Mutations in a minibinder designed against peroxisomal trans-2-enoyl-CoA reductase

The target is peroxisomal trans-2-enoyl-CoA reductase, or a portion of it.

Target sequence: MLTNCSPASVADAVPDTLVAYMIARRANHLRVQASAISWGARGARVNSISPGIIVTPLAKHELDSEIGDIYRAMVEASPTKRMAPPEEIAVAASFLLGADAGFITGSDLLIDGGVIAAMRAGKLQTPG

The site comprises an exposed strand edge, a largely nonpolar helix face beside it, and a neighboring loop and helices. A 64-residue minibinder meets these with its first helix, its third strand and the loop between them.

Starting binder: RKKRKYKVIFEFEDEDEDEEVPFEFEADEDELRRLLAALLTRFSSLHSFFKFDFYVPDFDDDDD

Backbone model:
Amino acid sequence: MLTNCSPASVADAVPDTLVAYMIARRANHLRVQASAISWGARGARVNSISPGIIVTPLAKHELDSEIGDIYRAMVEASPTKRMAPPEEIAVAASFLLGADAGFITGSDLLIDGGVIAAMRAGKLQTPG
Amino acid sequence: RKKRKYKVIFEFEDEDEDEEVPFEFEADEDELRRLLAALLTRFSSLHSFFKFDFYVPDFDDDDD
């Protein structure tokens, strides 16, 4: 049954539970679209941001704990090879809240340095 | 700089599937960026880095 297809594209098609959960959360933004309809009736816009790994005191502490290896692997798999400071997310959020985003509603802006894209391309190697 | 009213909701799915933490504030553009950065600094961890929703209401009904 097994073929000589590339292991990175087929074998281990389901990554560990954490990676699969992160990909599934990316698809769960239908609530934002529904909110855009109801809030739009009141003249409001509704959007969300899906940030990647943000450098904060909590994150730095967690990176030194037993879960740190998987998050470091996500960064290494990503094309940006780094985490983001909170300010980079805040700039994007400020744009979505501002007047220049008037035609933007019902959307989610992924700001993760390409981590989700790397996982979908099969570039993440789980520790162990 | 003219201040505007904002509503931002942080959603956490780590331990509580439906927990939402709303913030309402009035800010100009420079204050908005700083407030958002402070909120992100305070509430973001590795465990929750993929679940933050920002609601962007645009209310004109109260003439502000």

All structures and outcomes here are computed, and no binding has been measured. Mutations always refer to the binder, and each mutant is compared with the current lead, initially the starting design.

(1) For the L32D+L36V+L46E mutant, predicted affinity declines sharply. In the current lead, helix residues L32 and L36 cover target S94 and L97, while loop residue L46 lies among target I53, A59, E62, L63 and Y71. The mutant has no reliable bound structure. Two acids facing largely nonpolar surfaces are a plausible cause, though the three mutations cannot be separated.

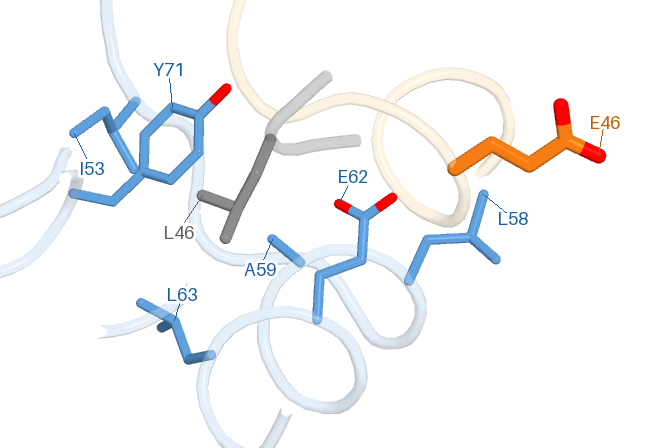
L46E near target I53, E62, L63 and Y71, with the mutant overlaid on the earlier pose (old side chain gray, new orange, target residues blue). Each close-up shows one of several predicted models, with close polar atoms joined by dashes; the discussion ignores those that don't recur across predictions.

(2) Consider K51N+F54I+F59E. Relative to the current lead, predicted affinity is essentially unchanged. N51 replaces a positive charge near target R31 and rests against target N28. On the strand, I54 keeps the phenylalanine's contacts with target I49 and A93 and adds L96 and L97. Position 59 goes from marginal contact to none that persists. Losses elsewhere, including the hydrogen bond from binder E13 to target Y21, may offset the gains.

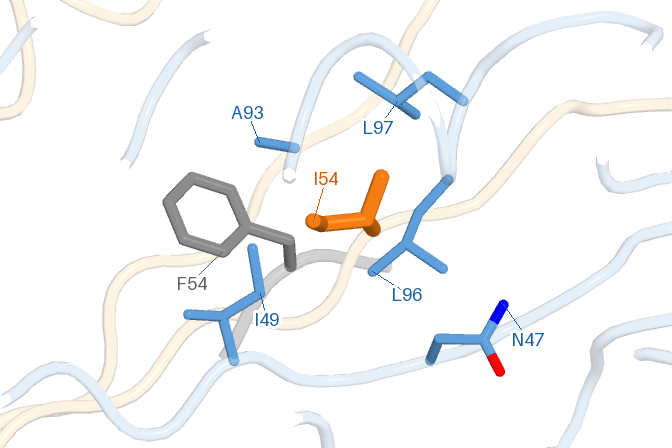
F54I with target N47, I49, A93, L96 and L97.

(3) L40K likely disfavors complex formation strongly. The helix leucine sits against target I89 and A90, and with lysine the binder cannot be placed with any certainty. Burying a charge on this nonpolar patch is presumably costly.

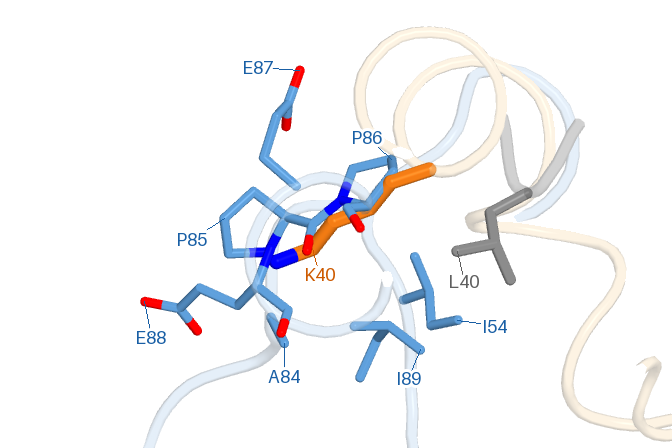
L40K overlaid on the earlier pose, near target I54, P86, E87 and I89.

(4) For L32M+L36F+V56I, computed affinity declines. Both helix positions lose target S94, and strand position 56 loses its backbone hydrogen bond and side-chain contact with target R45. All three still reach target L97. The residues remain hydrophobic, so the problem may be fit, with larger side chains crowding one patch.

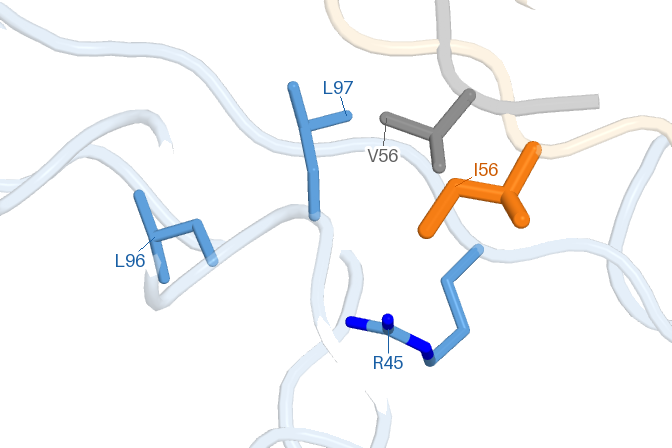
V56I near target R45, L96 and L97, with the old binder overlaid on the new pose.

(5) Consider A37I+F50L+D58A. Predicted affinity is raised, and this mutant becomes the current lead. On the helix, I37 retains target E87 and also reaches A90. Loop position 50 gives up a backbone hydrogen bond to target R25. On the strand, where aspartate made little contact, A58 forms a backbone hydrogen bond with target G43 and lies against R45. Added packing and strand pairing may both contribute.

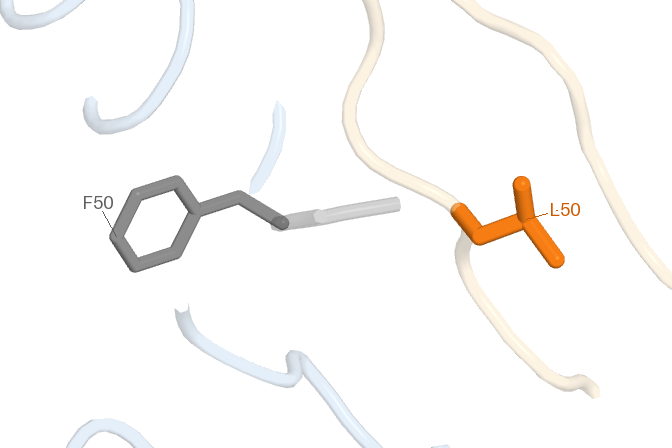
F50L, with the old binder overlaid on the new pose and no target residue close enough to draw.

(6) P57I likely favors complex formation and is carried forward. The proline only grazes target G43 and A44, whereas isoleucine packs against W39 and V46. Isoleucine suits a strand and restores the backbone NH that proline lacks, which may help the two chains pair. The pairing also appears to slide by two residues, since binder D60 now bonds to target G43 in place of A58.

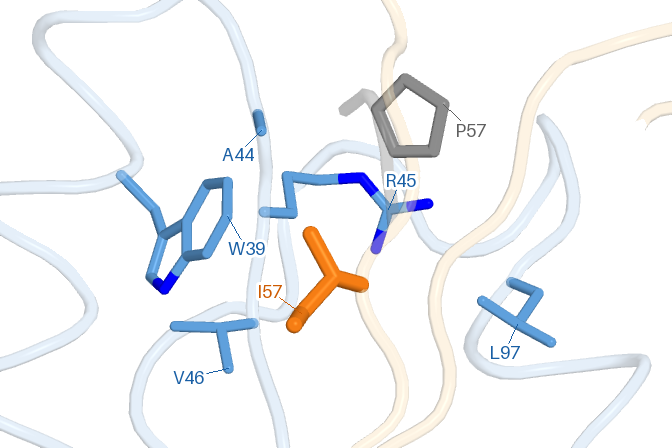
P57I near target W39, R45 and V46, with the old binder overlaid on the new pose.

(7) For L46K+D60P, predicted affinity holds steady, and the current lead is retained. L46 touches target A59, E62, L63, I67 and Y71, but K46 makes no lasting contact. P60 stays beside target G43 without the backbone hydrogen bond. The contacts do not explain why these losses cost so little.

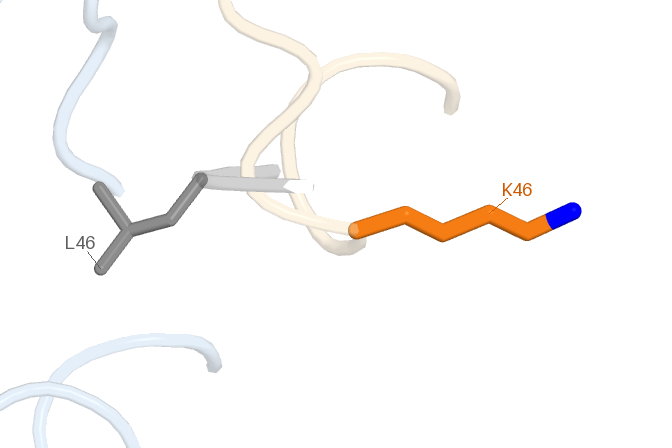
L46K, with the old binder overlaid on the new pose and no target residue close enough to draw.

(8) Consider L40Y+L46I+I57W. Predicted affinity is greatly lowered. The binder shifts on the target: Y40 keeps target I89 but trades A90 for I54 and P86, I46 loses the leucine's contacts, and W57 loses W39 and only skims V46. The two large rings may not fit where aliphatic side chains did, although neither is tested alone.

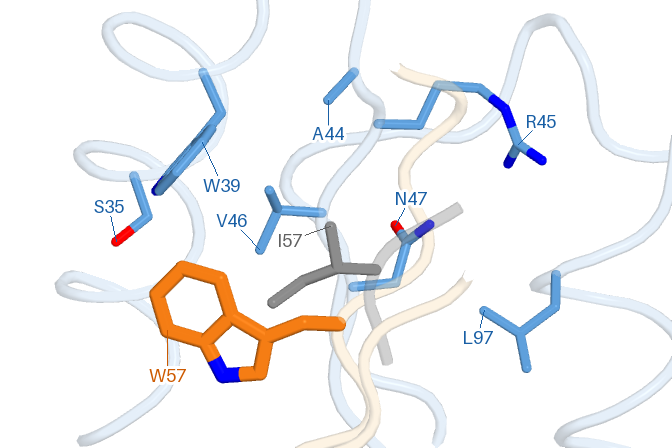
I57W with target W39, R45, V46, N47 and L97.

(9) V56L likely leaves complex formation unaffected and is not kept. Like valine, leucine bonds through its backbone to target N47 and contacts L96 and L97. It also reaches target I49 and A93, without evident benefit, suggesting that valine already fills this position adequately.

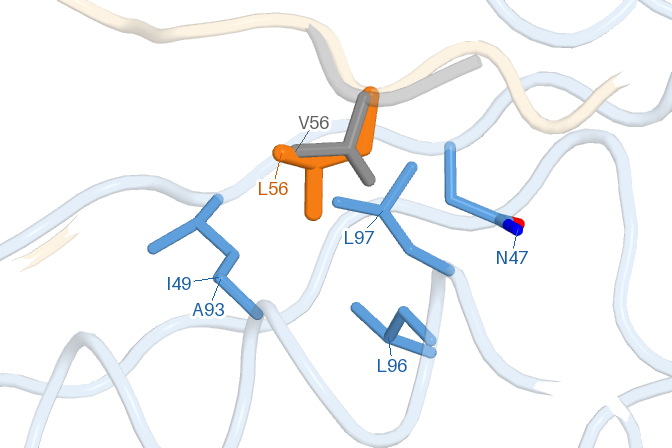
V56L with target N47, I49, A93, L96 and L97.

(10) For F52M+D53H, predicted affinity improves, and both mutations join the current lead. M52 packs against target P51, as the phenylalanine did. H53 loses the aspartate's hydrogen bond to target N28 and only brushes that residue and the target strand from S48 to P51. The contacts offer no clear reason for the gain, which belongs to the pair.

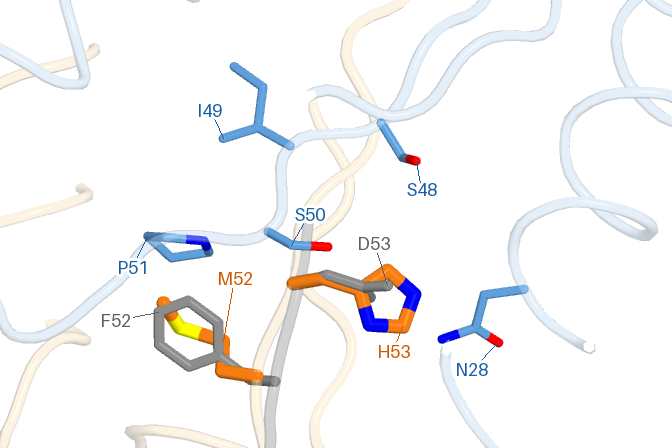
F52M+D53H with target N28, S48, I49, S50 and P51.

(11) Consider F54I+V56L. Computed affinity is neither raised nor lowered, so the current lead stands. I54 keeps the backbone hydrogen bond to target I49 but loses the ring's packing against I49, I89 and A93. L56 extends toward target I49 and A93, perhaps covering some of the vacated surface.

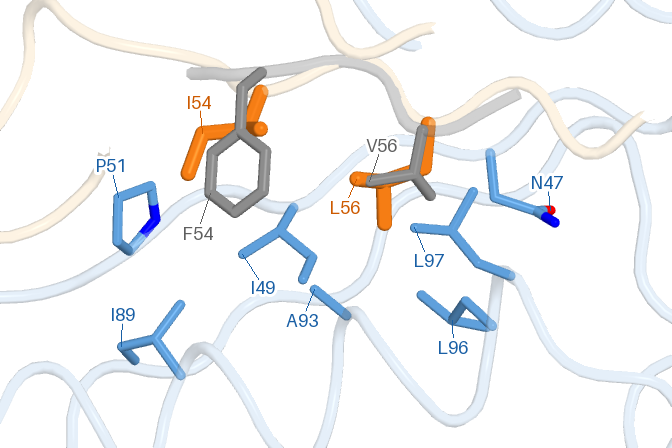
F54I+V56L with target I49, I89, A93, L96 and L97.

(12) D60P likely has little effect on complex formation and is set aside. Proline loses the backbone hydrogen bond to target G43 but rests against G43 and A44, while binder R33 gains a hydrogen bond to target S94. As in mutant 7, the bond at the end of the strand appears dispensable.

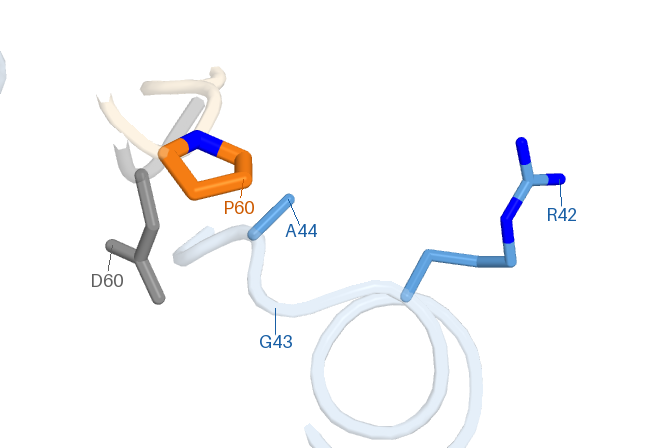
D60P with target R42, G43 and A44.

(13) For S45D+S48M+Y55M, predicted affinity declines. In the loop, D45 still touches target L58 but brings a negative charge near target E62, and position 48 has no stable contact before or after. On the strand, M55 keeps target V46 but loses the tyrosine's contacts with V32 and S48. Repulsion, reduced packing or both could be responsible.

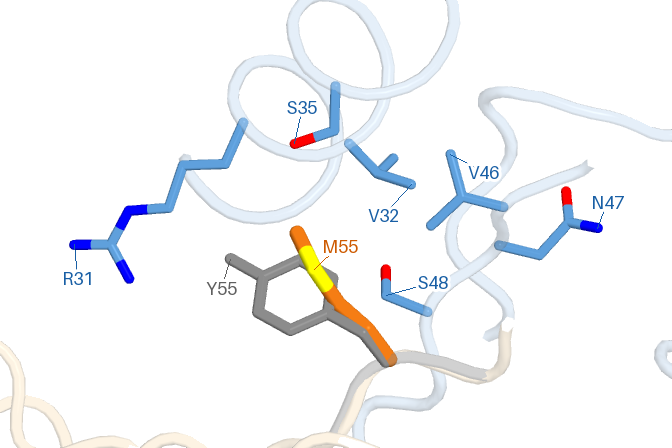
Y55M with target R31, V32, V46 and S48.

(14) Consider L32N+F54T. Predicted affinity is lowered. N32 makes only glancing contact with target L97, against which the leucine packed. T54 preserves the backbone bond to target I49 but loses packing against I49, I89 and A93. Isoleucine lost the same contacts in mutant 11 at no net cost, so the added polarity, the change at 32 or the absence of L56 may make the difference.

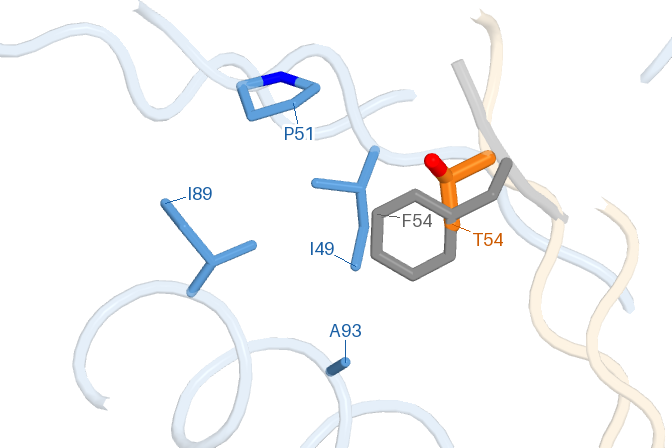
F54T with target I49, P51, I89 and A93.

(15) R33Q+F49K+K51R likely disfavors complex formation. Q33 loosens the helix's contact with target A90 and V91. In the loop, F49 nestles among target G52, I53, Y71, M74 and V115, whereas K49 keeps only I53 and Y71 and adds I54. R51 gains just a faint contact with target Y21. Replacing a ring with a charge in a hydrophobic pocket is a plausible, but not isolated, cause.

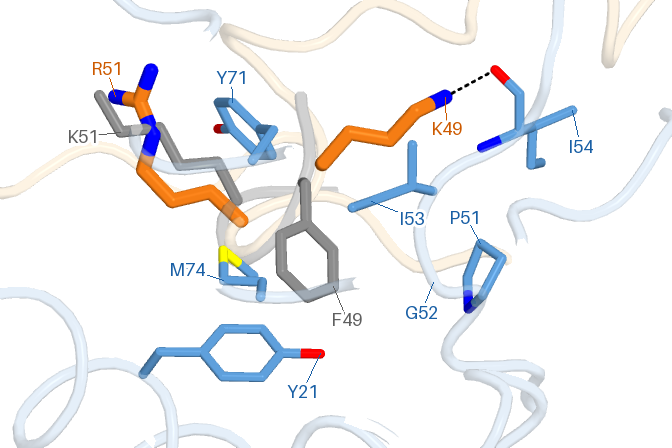
F49K+K51R with target Y21, G52, I53, Y71 and M74.

(16) For L36R, predicted affinity declines steeply. The leucine lies across target A90, A93 and S94, and the mutant yields no dependable complex. This surface of small residues probably offers neither room nor a countercharge for arginine.

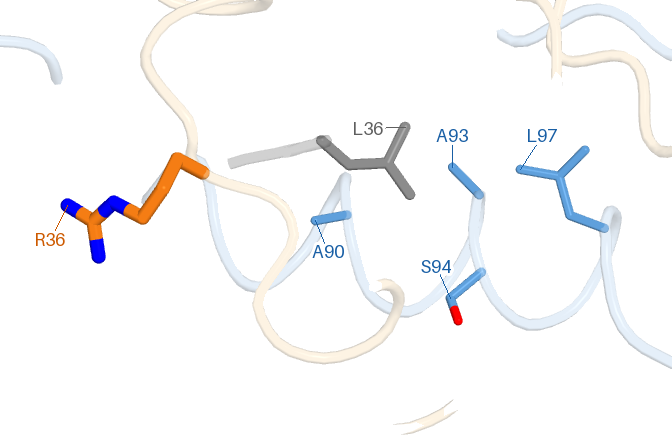
L36R overlaid on the earlier pose, near target A90, A93, S94 and L97.

(17) Consider L32F+S48M+K51G. Predicted affinity is much lower. F32 keeps target L97 and adds A93, but binder L36 loses target A93 and S94, and binder L40 loses target A90. Loop positions 48 and 51 have no stable contact in either design. The ring may lever the helix out of place, and glycine may also loosen the loop.

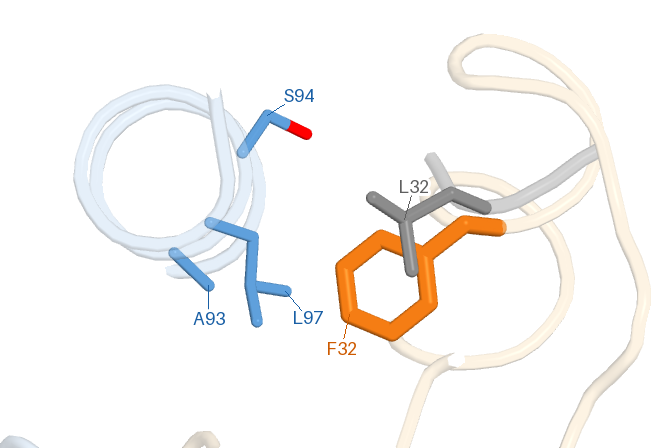
L32F with target A93, S94 and L97.

The best design is mutant 10, which carries A37I+F50L+P57I+F52M+D53H+D58A. Its interface is modelled with confidence, and its predicted binding is far better than that of the starting design.

Final binder: RKKRKYKVIFEFEDEDEDEEVPFEFEADEDELRRLLIALLTRFSSLHSFLKMHFYVIAFDDDDD

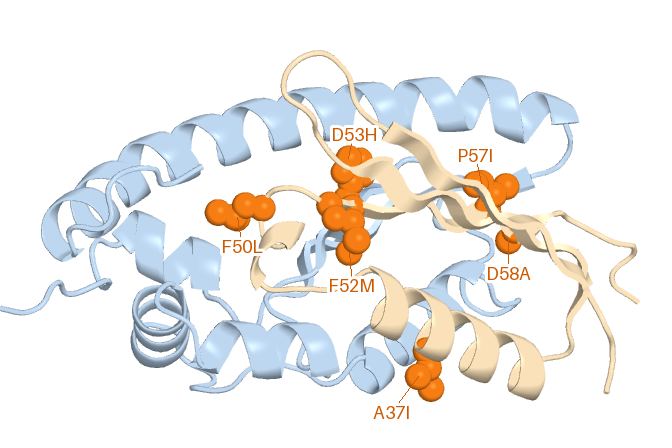
The final complex, with the target pale blue, the binder pale orange and side chains that differ from the start as orange spheres.

The predictions favor a binder that joins the target's strand edge and covers the adjacent helix with medium-sized hydrophobic side chains. Binder positions 54, 56 and 58 pair through the backbone with target I49, N47 and R45. Isoleucine is favored over proline at 57, against target W39 and V46. Position 56 accepts valine or leucine, and 54 accepts phenylalanine or, in the combinations tried, isoleucine.

On the binder helix, the predictions favor leucine at 36 and 40, against target I89, A90, A93 and S94. A positive charge at either position is the clearest thing to avoid. With less certainty, since the evidence comes from combined mutations, they also favor leucine at 32, rings at 49 and 55, no aromatic bulk at 32, 36, 40 or 57, and no acid at 45 near target E62. Contacts alone are an imperfect guide: L46 makes many, yet its replacement by lysine alongside D60P leaves predicted affinity about the same.